Mutations at the interface between a minibinder and RadB

The starting design was a helical minibinder of 93 residues that lay with its third and fourth helices against the DNA repair and recombination protein RadB from the TACK group of archaea. All structures and binding outcomes described here were predicted by computation, and none was measured in an assay.

Target sequence: MVPTGCGSLDRLLEGGLPIDGVCLVYGEAETGKTSLAIQCAINSARMDYKVIFIDSDGTFSTRRLSQIAYHDFDKIAPLIILVRPINFQEQAMAIDDLGEYITKKVGLVIVDTITSLYRAELGGPKETFELNRELSRQVAYLAQAAKTHKVATLITSQVRSAFEEEHVSVEPVATRVLRFWSDVVINLRPTGQRRVMRALVEKHPKHKHLLSCYLTIERTGIHDHRR

Starting binder sequence: EDLEELAKKLAKEIIKLFKQFKNNKKDLKEALMEFLEENLGDDEEEAEDFVDLLMDFMDFGDDDDNEDDFLEFVFEMLLGFMERARRRRRRRR

On binder helix 3, Phe50 and Leu53 met target Phe180, Phe57 and Phe60 met target Phe129, and Asp52 and Asp56 formed salt bridges with target Arg176. Helix 4 paired Glu76 with target Arg133 and placed Met77, Phe81 and Arg84 around target Phe180 and Trp181. Each trial modified the best design so far, termed the parent.

In trial 1, Glu72→Gln in helix 4 produced predicted binding equivalent to the parent's. Both side chains only grazed target Arg133, so the charge apparently contributed little in this pose. The mutation was not kept.

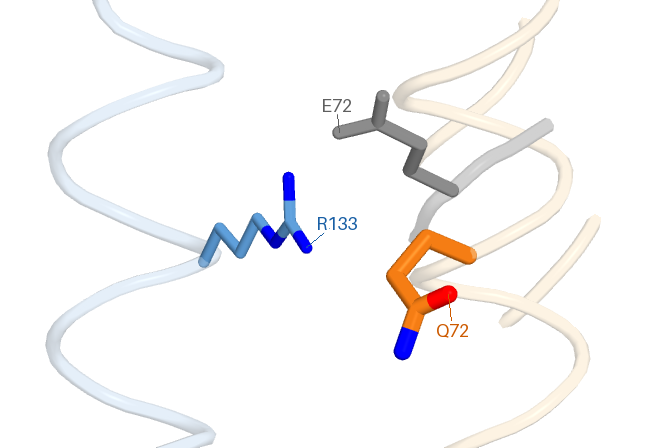
Glu72→Gln beside target Arg133, with the old side chain in gray, the new one in orange and the target in blue. Dashes in these pictures mark polar contacts in a single prediction; some don't hold up in repeat predictions, and the text doesn't count them.

Trial 2, Asp69→Glu in helix 4, gave a predicted gain in affinity. The longer side chain stayed against target Phe129 and reached target Lys126 to form a salt bridge. This plausibly outweighed its proximity to the like charge of target Glu130 and the loss of binder Asp52's bridge to target Arg176. The variant became the parent.

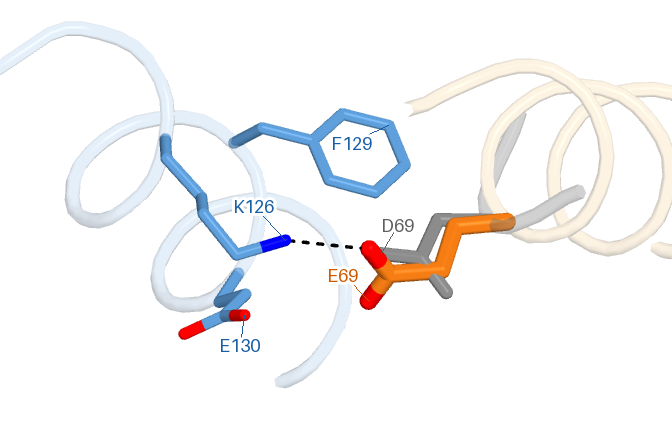
Asp69→Glu with target Lys126, Phe129 and Glu130.

After Asp43→Asn, Asp56→Gln, Phe57→Tyr and Phe73→Val in trial 3, the binder was predicted to bind far more loosely. In the parent, the aspartates had paired with target Lys208 and Arg176, respectively, and both rings had rested on target Phe129. The variant could not be placed reliably and was discarded. Removing charges while altering the hydrophobic face may have cost too much at once.

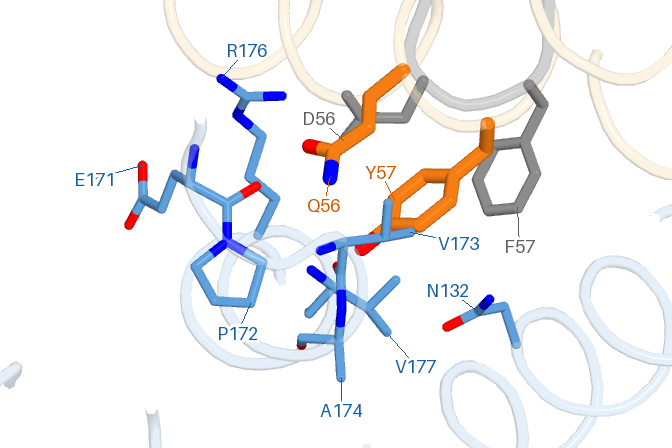
Phe57→Tyr and Asp56→Gln, overlaid on the parent's pose, near target Asn132, Val173, Arg176 and Val177.

The Glu72→Gln variant, made from the current parent in trial 4, was expected to bind less tightly and was rejected. In this parent, binder Glu72 formed a salt bridge with target Arg133, whereas glutamine made no lasting contact. The cost of neutralizing the acid thus seemed to depend on whether it had a partner.

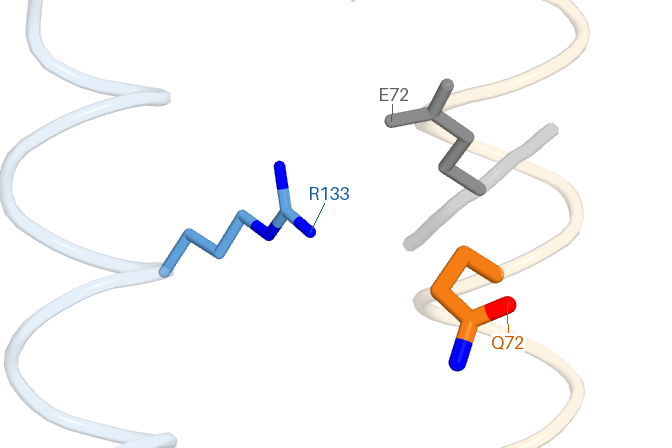
Glu72→Gln beside target Arg133.

In trial 5, Asp56→Glu, Phe60→Ile, Glu76→Lys and Arg84→Lys produced far looser predicted binding than the parent's. Binder Glu56 preserved the bridge to target Arg176, but Ile60 lost the ring's contacts with target Lys126 and Phe129. Binder Lys76 gave up the bridge to target Arg133 and approached target Arg137, while Lys84 lost the hydrogen bond to the backbone of target Phe180 and lay near target Lys203. The pose shifted, and lost packing and charge repulsion probably both contributed. The parent was retained.

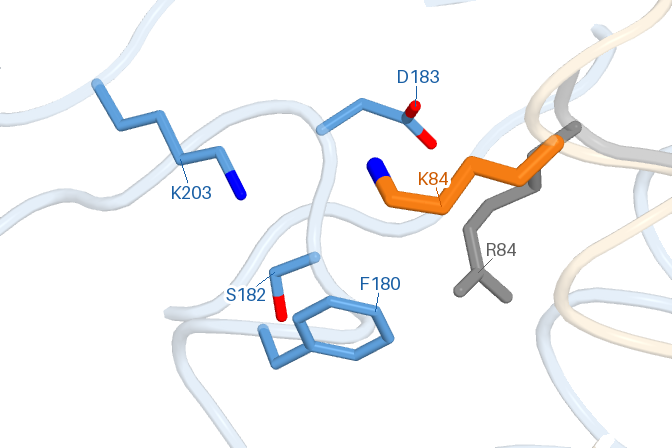
Arg84→Lys, with the parent overlaid on the new pose, near target Phe180, Asp183 and Lys203.

Trial 6 combined Asp64→Ala, Gly80→Ala, Glu83→Trp and Arg87→Tyr, and gave a large predicted gain in affinity. Ala64, in a binder loop, made no stable contact. On helix 4, Ala80 settled against target Trp181, which glycine had only skimmed, and Trp83 lay along target Gln144 and Lys147, where glutamate had been unengaged. Binder Tyr87 replaced a positive charge beside target Lys147 with a ring that rested on it and hydrogen-bonded to target Asp20. Added packing and relief of repulsion were likely causes, although the pose also shifted and no mutation was isolated. All four were carried forward.

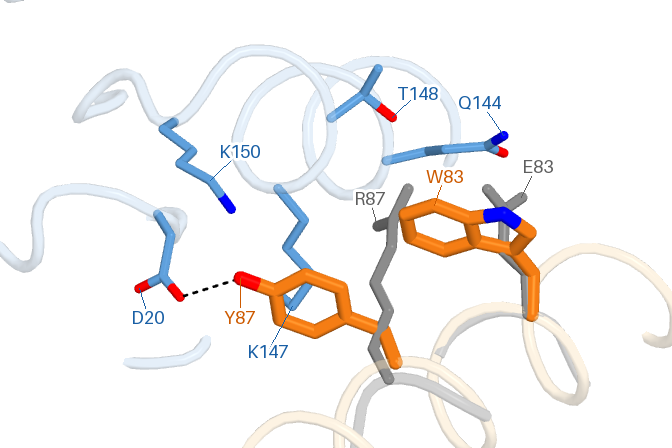
Arg87→Tyr and Glu83→Trp, with the earlier binder overlaid on the new pose, near target Asp20, Gln144 and Lys147.

After Glu4→Lys in trial 7, the binder was predicted to bind as before. This helix 1 position lay away from the target with either charge, and the mutation was dropped.

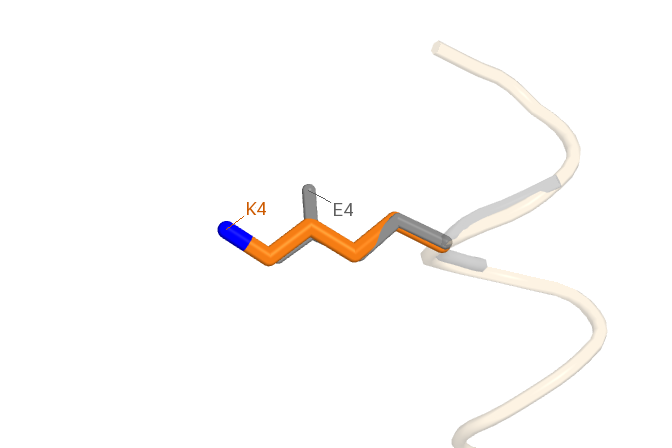
Glu4→Lys, with no target residue near enough to be drawn.

The variant of trial 8, with Phe57→Leu, Glu69→Tyr and Phe81→His, was expected to bind less tightly than the parent. Binder Leu57 touched target Asn132 and Arg133 but lost the ring's contacts with target Phe129, Val173 and Val177. Binder Tyr69 left target Phe129 to hydrogen-bond with Arg133, and binder His81 remained on target Phe180. Poorer coverage of the hydrophobic patch may explain the result, and the set was rejected.

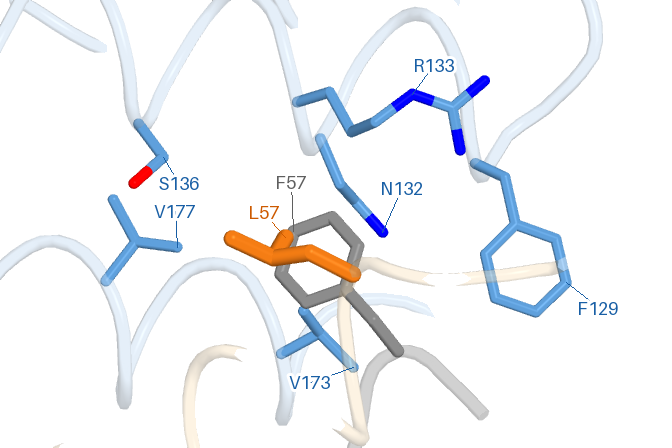
Phe57→Leu among target Phe129, Asn132, Arg133, Val173 and Val177.

In trial 9, Leu53→Lys, Glu69→Lys and Arg84→Glu produced looser predicted binding, and the parent stood. The binder adopted a different pose, with its Lys53 bridging to target Asp183, its Glu84 leaving target Phe180 and Trp181 for Arg137, and its Lys69 disengaged. The new ion pairs apparently did not make up for the original contacts, including leucine's fit against target Arg176, Val177 and Phe180.

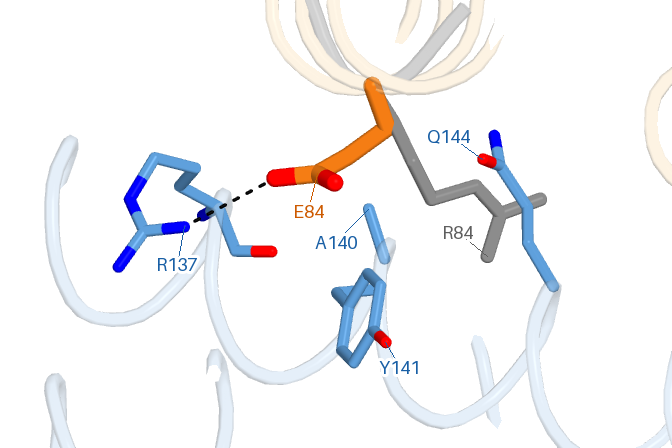
Arg84→Glu, with the parent overlaid on the new pose, near target Arg137, Ala140 and Tyr141.

Trial 10, Phe73→Ala in helix 4, left predicted affinity level with the parent's and was not adopted. Alanine still touched target Arg133, and although binder Met77 drew away from target Ser136 and Trp181, the large ring seemed dispensable.

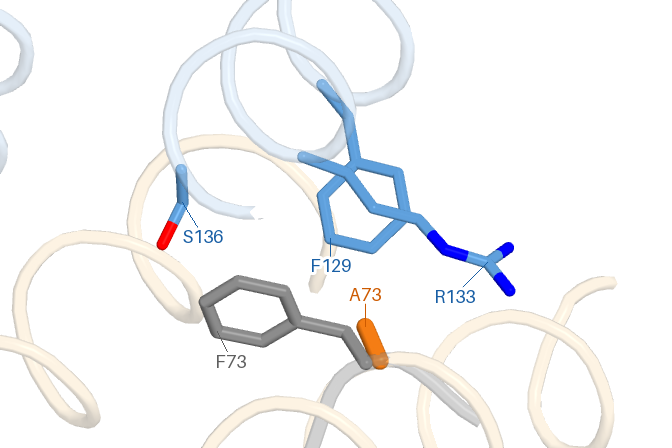
Phe73→Ala with target Phe129, Arg133 and Ser136.

After Phe60→Leu, Asp65→Val and Phe73→Ala in trial 11, the binder was predicted to bind more tightly. Binder Leu60 stayed on target Phe129 and Val173 and exchanged Thr128 for Asn132. In the binder loop, Val65 reached target Phe129, where aspartate had made no lasting contact, and binder Ala73 also met that ring. Nearby, binder Ala64 touched target Pro125, and binder Glu69 regained its bridge to target Lys126. Because Phe73→Ala alone had been neutral, the gain probably required one or both of the other mutations, perhaps through a closer fit around target Phe129. This variant became the parent.

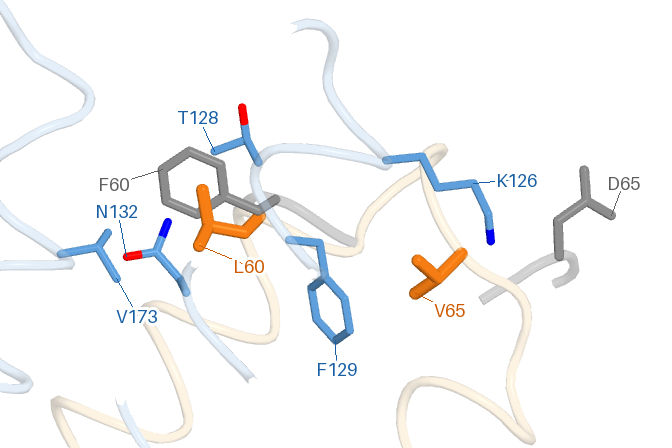
Phe60→Leu and Asp65→Val with target Lys126, Phe129, Asn132 and Val173.

The variant of trial 12, with Asn23→Asp, Ala80→Pro, Arg86→Asn and Arg91→Lys, was expected to bind about as well as the parent and was not kept. Binder positions 23 and 86 stayed out of contact. Binder Pro80 touched target Ala140 as well as Trp181, while binder Lys91 lost arginine's salt bridge to target Asp20. These effects may have been small or offsetting.

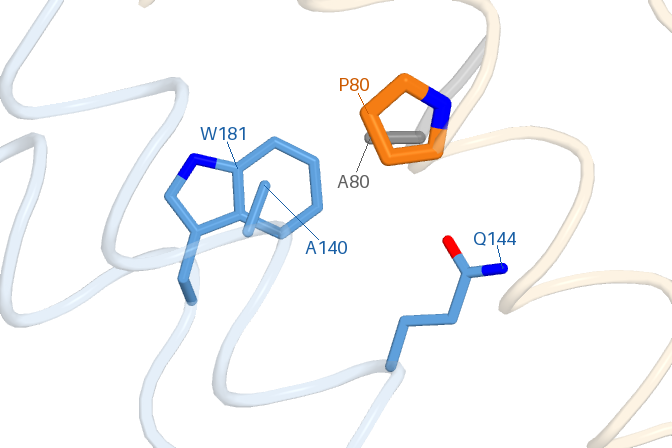
Ala80→Pro with target Ala140, Gln144 and Trp181.

In trial 13, Phe81→Ser in helix 4 produced equivalent predicted binding, and the parent was retained. Serine only brushed target Phe180, on which the ring had rested, and binder Glu46 lost its bridge to target Lys203. A new hydrogen bond from binder Arg84 to the backbone of target Trp181 may have compensated.

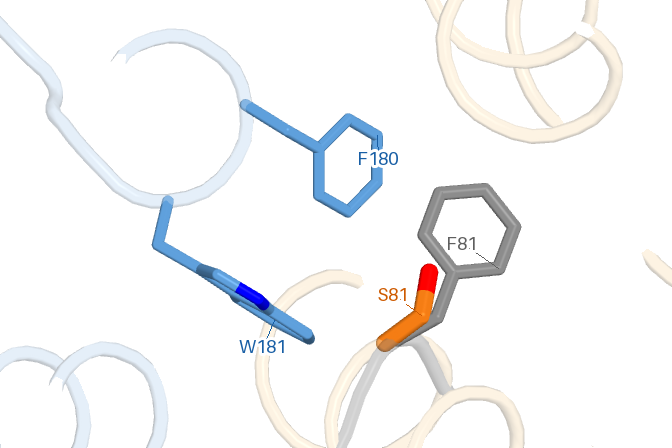
Phe81→Ser beside target Phe180 and Trp181.

Trial 14 combined Glu46→Ile, Leu53→Ala, Phe70→Asn and Arg84→Gln, and gave a large predicted loss in affinity. The original residues had supplied, respectively, a bridge to target Lys203, packing around target Val177, contact with target Phe129 and a hydrogen bond to the backbone of target Phe180. No dependable pose emerged, possibly because several parts of the interface were disturbed together. The variant was discarded.

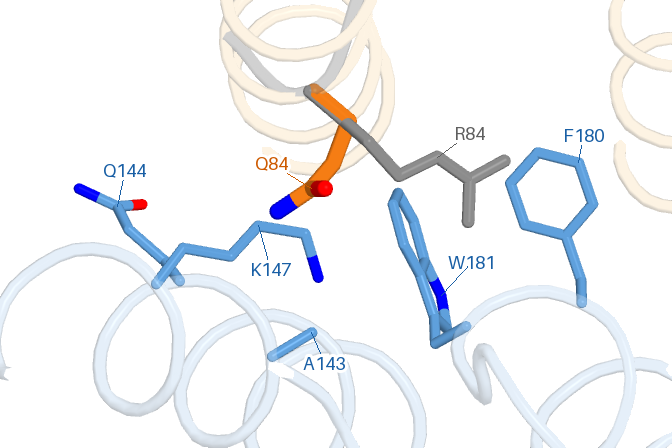
Arg84→Gln, overlaid on the parent's pose, near target Gln144, Lys147, Phe180 and Trp181.

After Glu37→Met, Glu72→Gln, Met77→Leu and Ala80→Pro in trial 15, the binder was predicted to bind as before, and none was adopted. Met37 on binder helix 2 remained off the interface, and Leu77, like methionine, only skimmed target Ser136 and Trp181. Binder Gln72 leaned on target Arg133, which this parent's glutamate had only grazed, so no bridge was sacrificed there. Binder Pro80 again reached target Ala140 without evident benefit.

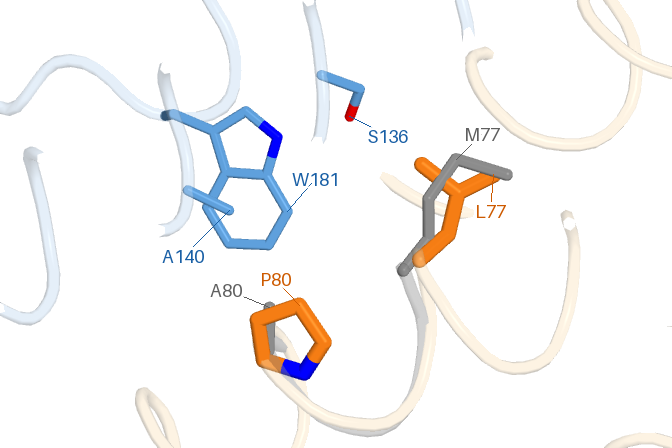
Ala80→Pro and Met77→Leu with target Ser136, Ala140 and Trp181.

The variant of trial 16, with Phe50→Leu, Leu53→Ile, Leu60→Ile and Arg88→His, was expected to bind less tightly than the parent and was rejected. Binder positions 50 and 53 kept their partners, but Ile60 traded target Asn132 for Thr128, and binder His88 lost arginine's salt bridge to target Asp183. That loss may have mattered, as may the poorer fit of β-branched isoleucines in helix 3.

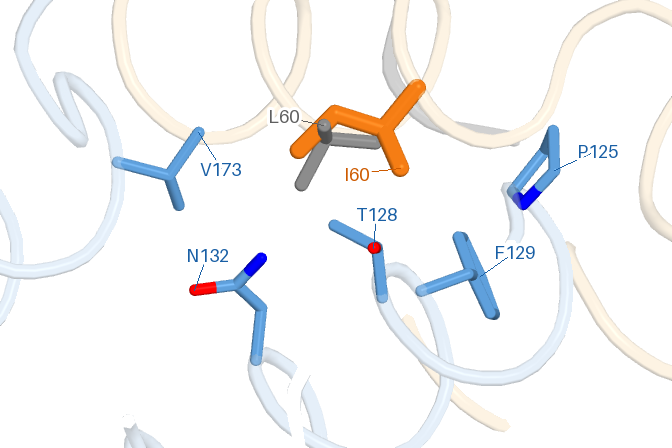
Leu60→Ile with target Thr128, Phe129, Asn132 and Val173.

The best design overall came from trial 11 and was predicted to bind far more tightly than the starting design, with a confidently modelled interface. It carried Phe60→Leu, Asp64→Ala, Asp65→Val, Asp69→Glu, Phe73→Ala, Gly80→Ala, Glu83→Trp and Arg87→Tyr.

Final binder sequence: EDLEELAKKLAKEIIKLFKQFKNNKKDLKEALMEFLEENLGDDEEEAEDFVDLLMDFMDLGDDAVNEDEFLEAVFEMLLAFMWRARYRRRRRR

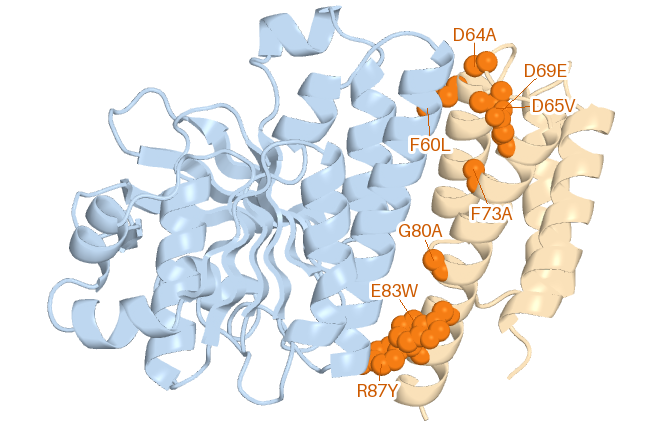
The final complex, with the target in pale blue, the binder in pale orange and side chains that differ from the start as orange spheres.

Taken together, the predictions favored a hydrophobic binder face spanning target Phe129 to Phe180 and Trp181. Binder Phe57, Leu60, Val65, Phe70 and Ala73 surrounded target Phe129, while binder Phe50, Leu53 and a small Ala80 covered the other end. Aromatic residues at binder positions 83 and 87 suited the surface around target Lys147. Among charged binder residues, the favored design had acids at 52 and 56 for target Arg176, glutamates at 69 and 76 for target Lys126 and Arg133, and arginines at 84 and 88 for the target's Phe180 backbone and Asp183. The rings at binder positions 73 and 81 were individually dispensable.

The predictions disfavored every variant that replaced binder Leu53, Asp56, Phe57 or Arg84, or that put isoleucine at 60 or lysine at 69 or 76, although these changes were only tried alongside others. They also argued against neutralizing an acid paired with target Arg133 and against adding positive charge opposite the target's lysines and arginines.